Engineer: The target is the LuxR-type helix-turn-helix domain of the transcriptional regulator GadE, from Escherichia coli O6:H1.

Target sequence: HKNSQLCFSHNQFKIMQLILKNKNESNITSTLNISQQTLKIQKFNIMYKLKLRRMSDIVTLGITSY

Starting antibody Fv: VH: QVQLQQSGAELMKPGASVKISCKATGYTFTTYYMAWVKQRPGHGLEWIGEINPYNGETNYNEKFKGKATFTADTSSNTAYMQLSSLTSEDSAVYYCARYELDGGALDYWGQGTTLTVSS VL: DIQMTQTTSSLSASLGDRVTISCRASQDIGLYLNWYQQKPDGTVKLLIYYTNKLQSGVPSRFSGSGSGTDYSLTISNLEQEDIATYFCQQDSDYYATFGGGTKLEIK

Here is the predicted structure of the unmutated complex.
Amino acid sequence: HKNSQLCFSHNQFKIMQLILKNKNESNITSTLNISQQTLKIQKFNIMYKLKLRRMSDIVTLGITSY
Amino acid sequence: QVQLQQSGAELMKPGASVKISCKATGYTFTTYYMAWVKQRPGHGLEWIGEINPYNGETNYNEKFKGKATFTADTSSNTAYMQLSSLTSEDSAVYYCARYELDGGALDYWGQGTTLTVSS
Amino acid sequence: DIQMTQTTSSLSASLGDRVTISCRASQDIGLYLNWYQQKPDGTVKLLIYYTNKLQSGVPSRFSGSGSGTDYSLTISNLEQEDIATYFCQQDSDYYATFGGGTKLEIK
């Protein structure tokens, strides 16, 4: 279903971009001015939307085509 | 601090069922998958399966389908494993363990629950 | 099924020694290899994840290496607290599979 709703928040989108650029948690939390706990919750939300069990699989989904 | 607190030791008869609990504190229970692991003396560690506490979805090792049933109670932040039709082969220490989000390693483990099924 | 083999079931070494524990996978598992320590009291903790990344709070004398099917855990400057059984574990196929464990004893 090509029109399935995959809506990412601004921070979720930035988190994905930073992870794909191999940034660590400190860089991500500093860049986005969020707590470590908020980052963990957002990682789960991203994984749930993408149907992933772990964030490292984001690379294998070909999301790098952006 | 992350802690997984398991229920106490159980002594059971063959044919019975048992339910082992794993109470999570120190983190958001619904954002991490939970694994269950079996350890018999001399047999190492054996993955039973996992549950997503957010939606209750489970994945079982084929060897344990029909033996183990996982549930999660988000109001008490507690995961459960029920083992049915107990035999002496079920005598073991059982662990719950949390998956970390990035690589999926098991970063925190419960203290273990010893189950003894009388022969 | 992916099988994980630790051919050395027990190993004895002296304080201060450097020890290498081996783990072999039955097929290519990439970097999805983790190492766990189980103390004699049953306590289990993660040491190394993703082949060579050190878990927070783990002493730097622990390190991991490997690729493909062959992996190693290295412990330098052995300390008394390192008495434990060490398990490798793969999760490349979402079925977590553990090696048989290597029990480390210190003379």
């Amino acid at each position: 279903h090509k029109n399935s709703q995959l809506c990412f928040s601004h921070n979720q989108f930035k988190i994905m971009q930073l992870i794909l650029k191999n940034k660590n948690e400190s860089n991500i939390t500093s860049t986005l001015n969020i707590s470590q706990q908020t980052l963990k919750i957002q990682k789960f939300n991203i994984m749930y939307k993408l149907k992933l069990r772990r964030m490292s699989d984001i690379v294998t989904l070909g999301i790098t085509s952006y | 601090q992350v802690q997984l607190q398991q229920s106490g030791a159980e002594l059971m008869k063959p044919g019975a069922s048992v339910k082992i609990s794993c109470k999570a504190t120190g983190y958001t229970f619904t954002t991490y998958y939970m694994a269950w692991v079996k350890q018999r003396p001399g047999h190492g560690l054996e993955w039973i399966g996992e549950i997503n506490p957010y939606n209750g979805e489970t994945n079982y090792n084929e060897k344990f389908k029909g033996k183990a049933t996982f549930t999660a109670d988000t109001s008490s932040n507690t995961a459960y494993m029920q083992l049915s039709s107990l035999t002496s082969e079920d005598s073991a220490v059982y662990y719950c363990a949390r998956y970390e989000l990035d690589g999926g390693a098991l970063d925190y483990w419960g203290q273990g629950t010893t189950l003894t099924v009388s022969s | 099924d992916i099988q994980m083999t630790q051919t050395t079931s027990s190993l004895s070494a002296s304080l201060g020694d450097r020890v290498t524990i081996s783990c072999r996978a039955s097929q290519d598992i990439g970097l999805y290899l983790n190492w766990y320590q189980q103390k004699p009291d049953g306590t289990v903790k993660l040491l190394i994840y993703y082949t060579n990344k050190l878990q927070s709070g783990v002493p730097s004398r622990f390190s991991g290496s490997g690729s493909g099917t062959d992996y190693s855990l290295t412990i330098s400057n052995l300390e008394q607290e390192d008495i434990a059984t060490y398990f490798c574990q793969q999760d490349s196929d979402y079925y977590a599979t553990f090696g048989g464990g290597t029990k480390l004893e210190i003379k």

Analyst: All structures and effects on binding here are a model's predictions, presumably reasonable but not measured.

Engineer: With each chain numbered sequentially, what does heavy-chain Y33D/G103I do to the interaction?

Analyst: It is predicted to loosen it greatly. Y33 in CDR-H1 originally rests against target R53, while G103 in CDR-H3 grazes target R54 and S56. The variant cannot be placed reliably, so lost ring packing and crowding by isoleucine are only possible explanations.

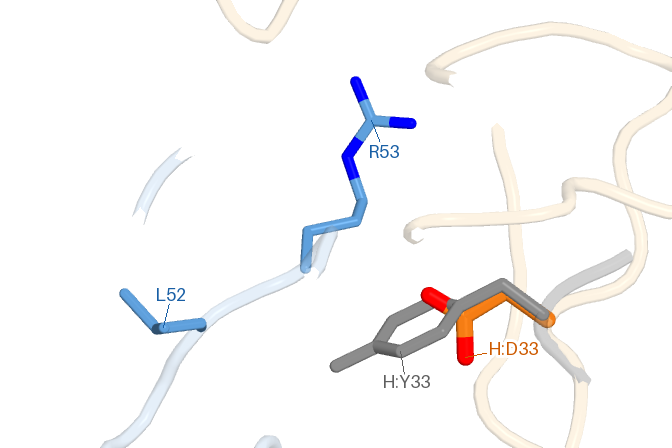
Heavy-chain Y33D is overlaid on the earlier pose near target L52 and R53, with the old side chain gray, the new one orange and target residues blue. Each close-up shows one of several predicted models, with close polar atoms joined by dashes; the text follows the consensus of the predictions, so the two can differ.

Engineer: Does heavy-chain Y33L with light-chain Y94R leave affinity intact?

Analyst: No, predicted affinity drops sharply. Both tyrosines lie against target R53, and Y94 in CDR-L3 also meets target R54 and hydrogen-bonds to D57. No dependable pose emerges, though an arginine beside two target arginines may be repelled.

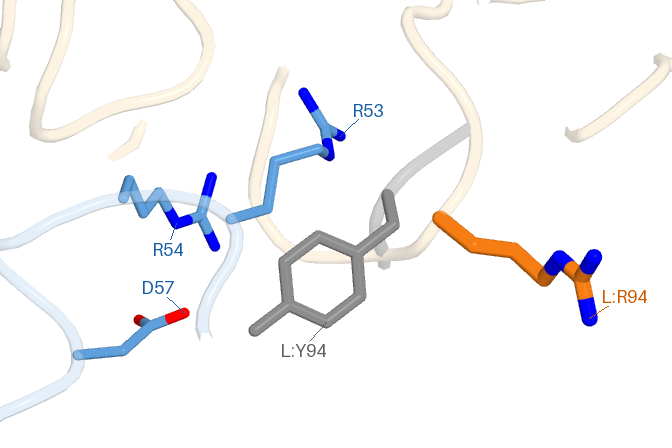
Light-chain Y94R is overlaid on the earlier pose beside target R53, R54 and D57.

Engineer: How does light-chain S92T/Y94L look for binding?

Analyst: Poor; modelled binding deteriorates. In CDR-L3, S92 only brushes target R54, while leucine at 94 cannot make tyrosine's hydrogen bond to target D57. The new pose is uncertain, and neither mutation can be blamed alone.

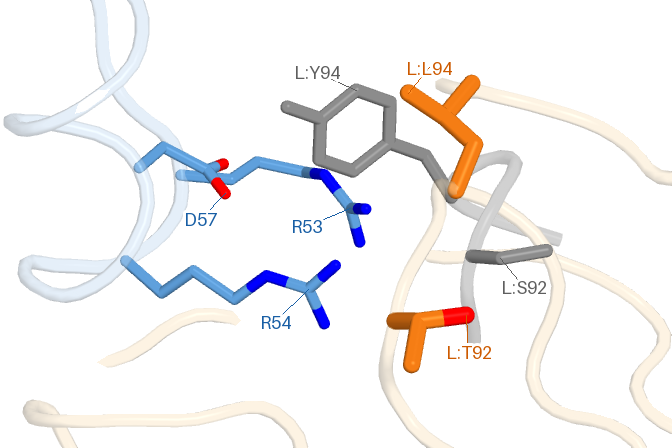
Light-chain S92T/Y94L is shown with target R53, R54 and D57.

Engineer: Say what heavy-chain T31I with light-chain Y94E does to the interaction.

Analyst: It tightens the predicted interaction, making this the best design so far. In CDR-H1, T31 touches only target F44, whereas isoleucine spans K40, I41 and F44, a largely hydrophobic patch on a target helix. Light-chain E94 gives up tyrosine's contacts and forms no lasting ones, though its charge may suit the nearby target arginines. Either mutation could be responsible, and both carry forward.

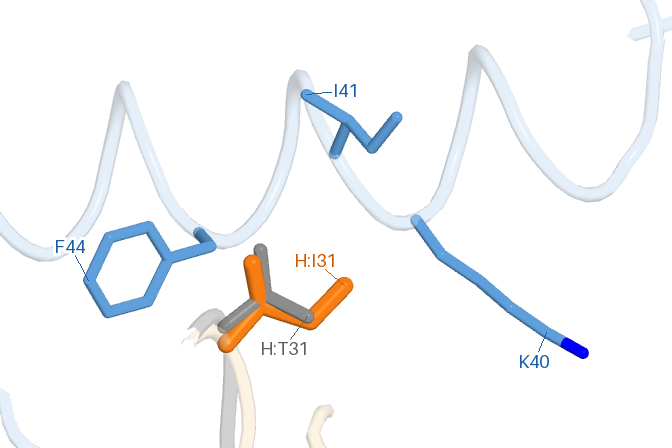
Heavy-chain T31I is shown with target K40, I41 and F44.

Engineer: Does heavy-chain G103H leave affinity where it is?

Analyst: No, predicted affinity actually increases. The CDR-H3 glycine, which by now makes a backbone hydrogen bond to target R54, becomes a histidine that merely skims target R54 and S56. These contacts do not explain the gain. H103 joins the best design so far.

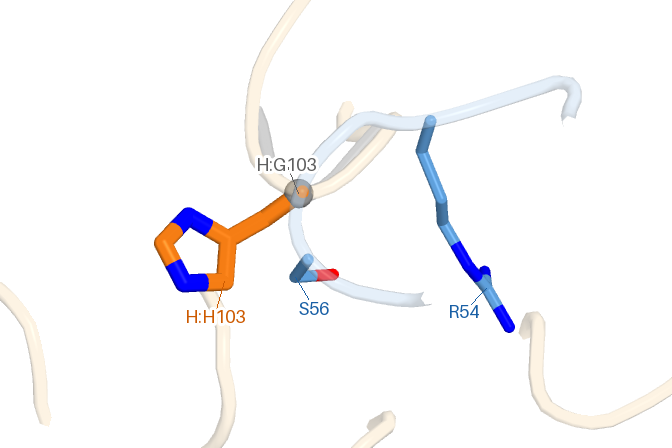
Heavy-chain G103H appears beside target R54 and S56.

Engineer: How does heavy-chain Y32W with light-chain Y32L look?

Analyst: Very poor; computed binding falls steeply. Heavy-chain position 32 grazes target K40 with either ring. In CDR-L1, however, Y32 lies against target R54 and hydrogen-bonds to target D57, while leucine hardly reaches R54 and loses the bond. That is the likelier cause, despite new packing between heavy-chain D102 and target K43.

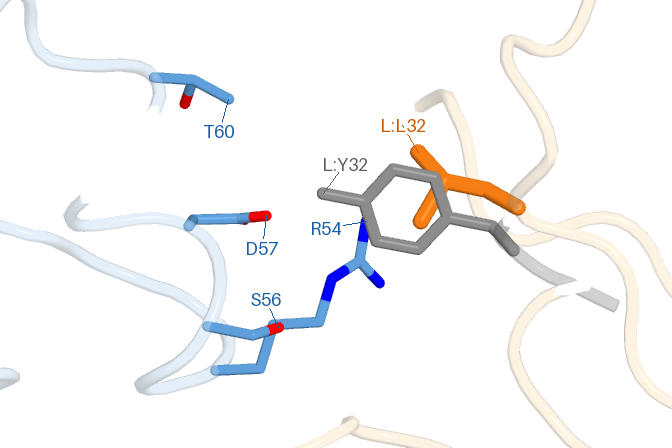
Light-chain Y32L is shown with target R54, S56, D57 and T60.

Engineer: What does heavy-chain Y32L/Y33W do to the interaction?

Analyst: It loosens it in the prediction. In CDR-H1, L32 loses the faint touch on target K40, and W33 keeps the packing on target R53. Heavy-chain L101 gains contact with target F44, but heavy-chain E50 stops packing against R53. The larger ring may disturb the fit around that arginine.

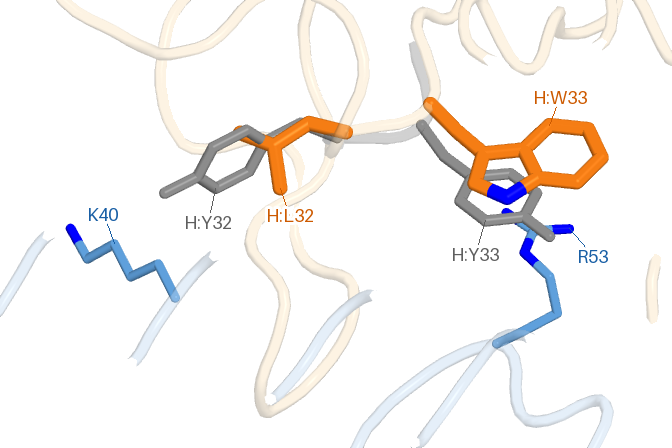
Heavy-chain Y32L/Y33W appears with target K40 and R53.

Engineer: Does light-chain S92Y leave affinity intact?

Analyst: Yes, predicted affinity is about the same. Serine and tyrosine both just brush target R54, so the added ring seems to find little to grip. The best design so far keeps serine.

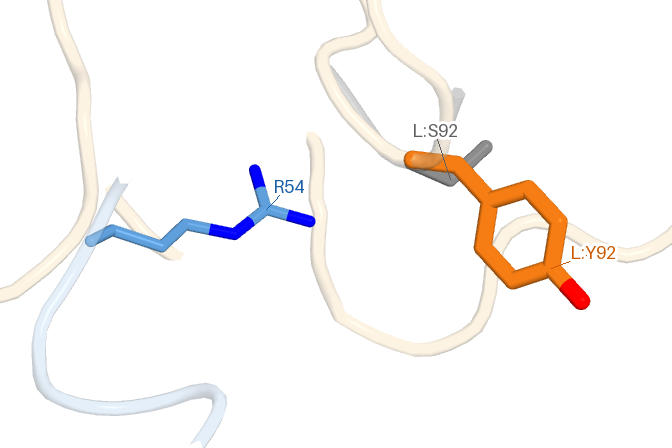
Light-chain S92Y is shown beside target R54.

Engineer: How does heavy-chain Y33S/L101A look for binding?

Analyst: Unremarkable, with modelled binding essentially unchanged, so neither is kept. S33 lets go of target R53, and heavy-chain E50 loses its packing and salt bridge there. In CDR-H3, A101 loses leucine's contact with target K40 but retains target M47 and the backbone hydrogen bond with M55. New backbone hydrogen bonds from light-chain D91 and D93 to target R53 may compensate.

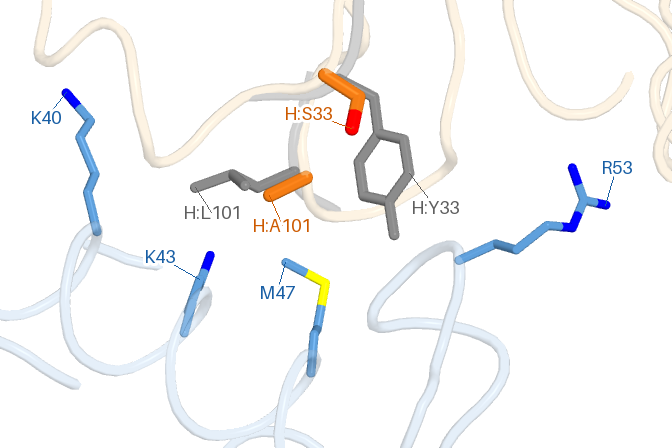
Heavy-chain Y33S/L101A is shown with target K40, K43, M47 and R53.

Engineer: Say what heavy-chain D102S with light-chain D91E does to the interaction.

Analyst: It is expected to loosen it severely. D102 in CDR-H3 forms a salt bridge with target K43 and backbone hydrogen bonds with M55 and S56. D91 in CDR-L3 holds target R54 by a salt bridge and a backbone hydrogen bond. The variant has no trustworthy pose, but removing one charge and pushing the other outward could spoil both pairings.

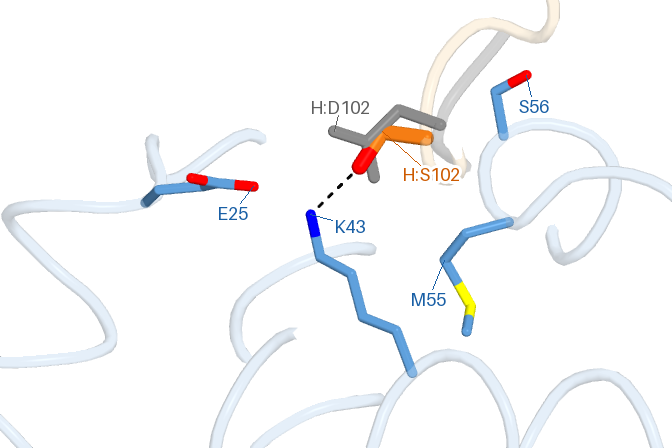
Heavy-chain D102S appears with target E25, K43, M55 and S56.

Engineer: Does heavy-chain T28I/Y99R leave affinity unchanged?

Analyst: No, predicted affinity rises, and both enter the best design so far. In CDR-H1, position 28 trades a hydrogen bond to target Q37 for packing on Q37 and I41. In CDR-H3, Y99 by now has no stable contact, whereas arginine lies along target R53 and hydrogen-bonds to its backbone. Together these gains apparently outweigh the neighbouring like charges and the loss of R53 packing by heavy-chain Y33 and E50.

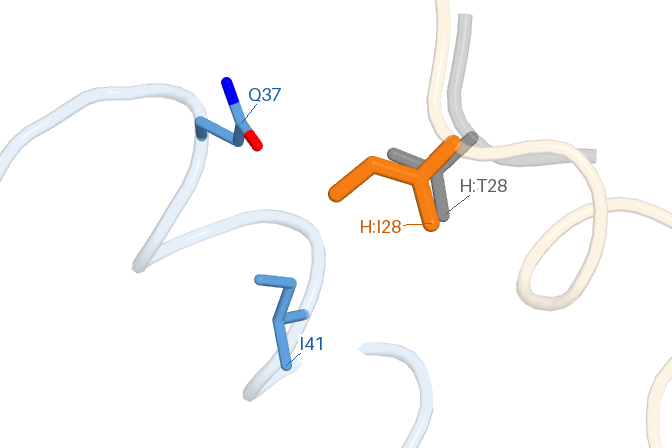
Heavy-chain T28I is shown with target Q37 and I41.

Engineer: How does heavy-chain I31Y with light-chain D91Y look?

Analyst: Very poor; predicted binding deteriorates greatly. Bulky rings replace both the isoleucine on target K40, I41 and F44 and the aspartate paired with target R54. Crowding and a lost salt bridge are plausible causes, but the variant's placement is unresolved.

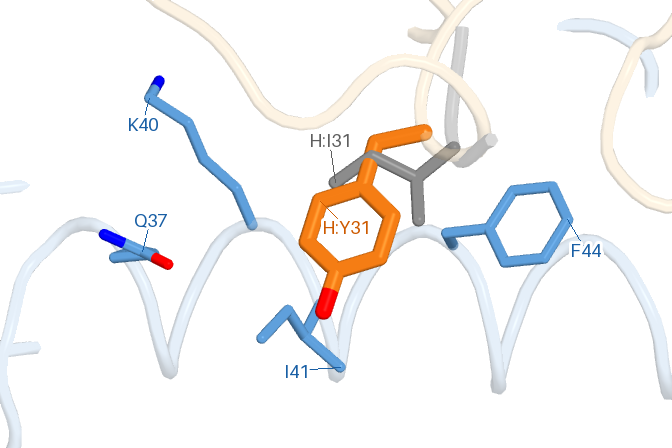
Heavy-chain I31Y is overlaid on the earlier pose near target Q37, K40, I41 and F44.

Engineer: What does heavy-chain I31V/L101F do to the interaction?

Analyst: It loosens the modelled interaction a great deal. The shorter V31 keeps target I41 and F44 but misses K40. F101 also leaves target K40, adding packing on K43 and M55 while keeping M47 and the backbone bond. Heavy-chain Y54 loses target Y48, suggesting that the altered sizes shift how the binder sits on the helix.

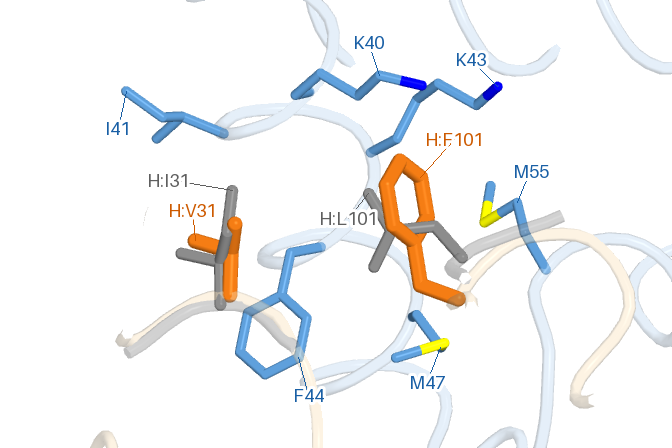
Heavy-chain I31V/L101F appears with target K40, I41, K43, F44, M47 and M55.

Engineer: Does heavy-chain I31E/R99M leave affinity intact?

Analyst: No, computed affinity plunges. Glutamate brings a charge to where isoleucine covers target K40, I41 and F44, and methionine lacks arginine's hydrogen-bond donors for the backbone of target R53. Either could hurt, although there is no reliable pose to confirm it.

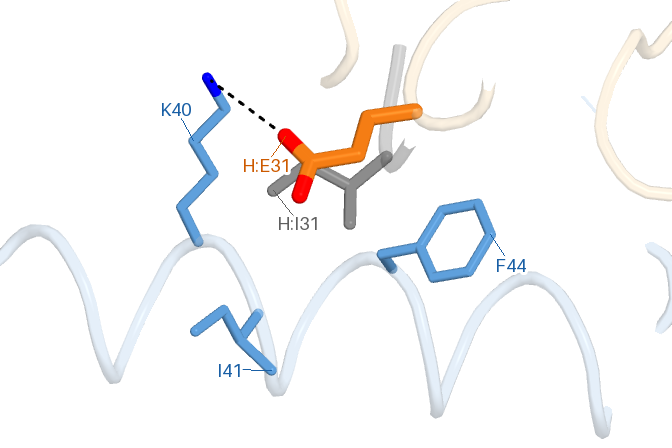
Heavy-chain I31E is shown with target K40, I41 and F44.

Engineer: How does Y32D in both chains look for binding?

Analyst: Very poor; predicted binding is far weaker. Heavy-chain D32 turns a slight touch on target K40 into a salt bridge, and light-chain D32 forms another with target R54. Heavy-chain N52 and L101 also gain packing on target F44 and K43, respectively. But the light-chain tyrosine's packing on R54 and bond to target D57 vanish, heavy-chain Y54 leaves target Y48, and heavy-chain R98 nears the like charge of K40. The new salt bridges seemingly cannot repay those costs.

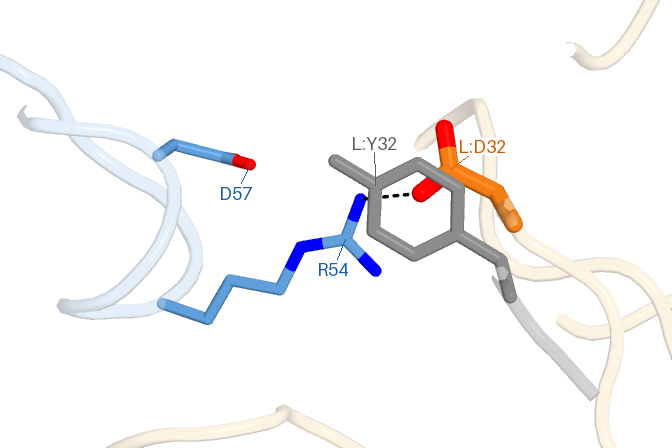
Light-chain Y32D appears beside target R54 and D57.

Engineer: Say what light-chain D93S does to the interaction.

Analyst: Nothing notable; the predicted interaction holds. This CDR-L3 aspartate has no persistent target contact, and serine only skims target R53, so little is lost or gained. D93 stays.

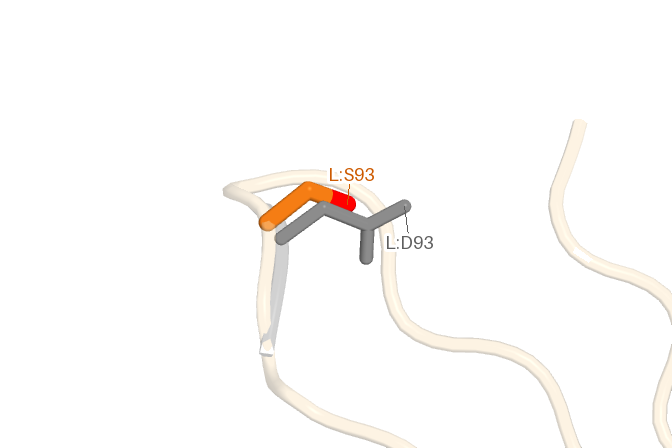
Light-chain D93S is shown with no target residue close enough to draw.

Engineer: Does heavy-chain I31L/Y54V leave affinity intact?

Analyst: No, predicted affinity drops steeply. Like isoleucine, L31 covers target K40, I41 and F44. In CDR-H2, Y54 spans target F44 and Y48, but valine reaches only F44. Heavy-chain N55 also loses its hydrogen bond to Y48, and heavy-chain I28 loses target I41. The missing ring is a plausible cause, though leucine's different shape may contribute.

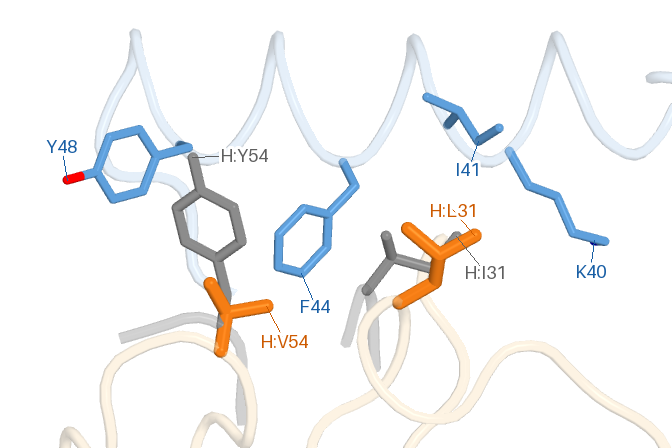
Heavy-chain I31L/Y54V is shown with target K40, I41, F44 and Y48.

Engineer: How does heavy-chain I31M/G104Q look?

Analyst: Very poor; modelled binding weakens greatly. Flexible methionine replaces the branched isoleucine on target K40, I41 and F44, and glutamine adds bulk where G104 in CDR-H3 grazes target R54. Without a credible pose, the cause remains open.

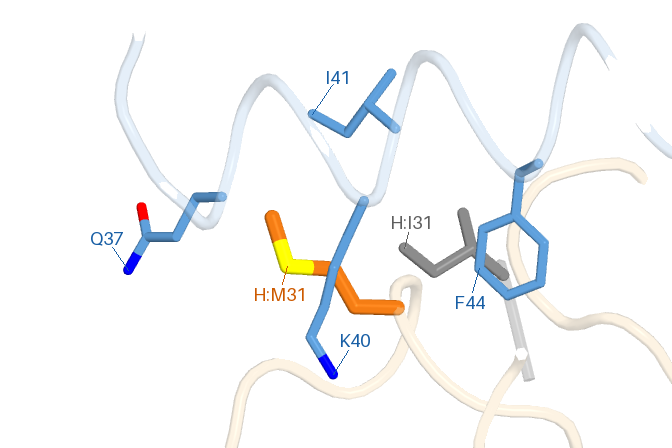
Heavy-chain I31M appears with target Q37, K40, I41 and F44.

Engineer: Which design is best overall?

Analyst: The one carrying heavy-chain T28I/T31I/Y99R/G103H and light-chain Y94E. It has a confidently modelled interface and is predicted to bind far better than the start.

Its sequence is: VH: QVQLQQSGAELMKPGASVKISCKATGYIFTIYYMAWVKQRPGHGLEWIGEINPYNGETNYNEKFKGKATFTADTSSNTAYMQLSSLTSEDSAVYYCARRELDHGALDYWGQGTTLTVSS VL: DIQMTQTTSSLSASLGDRVTISCRASQDIGLYLNWYQQKPDGTVKLLIYYTNKLQSGVPSRFSGSGSGTDYSLTISNLEQEDIATYFCQQDSDEYATFGGGTKLEIK

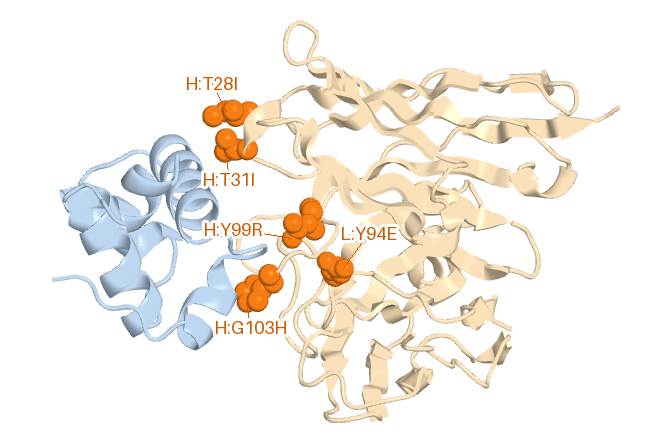
The final complex shows the target in pale blue and the binder in pale orange, with side chains that differ from the start as orange spheres.

Engineer: What does this target want from a binder?

Analyst: Along the target helix from Q37 to Y48, the predictions favor closely fitted hydrophobic groups: isoleucines at heavy-chain 28 and 31, and tyrosine at 54, with neighbouring N55 hydrogen-bonding to target Y48. They favor aspartates at heavy-chain 102 and light-chain 91 to pair with target K43 and R54, and a CDR-H3 backbone bonded to target M55 and S56. Around the target's arginine loop, they favor light-chain Y32, which both packs and hydrogen-bonds, along with heavy-chain R99 and H103. Light-chain 92 and 93 appear more tolerant.

They argue against swapping heavy-chain Y54 or light-chain Y32 for smaller residues, altering the paired aspartates, replacing heavy-chain I31, enlarging heavy-chain L101 or putting a positive charge at light-chain 94. Most of this is inferred from paired mutations, and only the predicted gain from heavy-chain H103 belongs to a single change.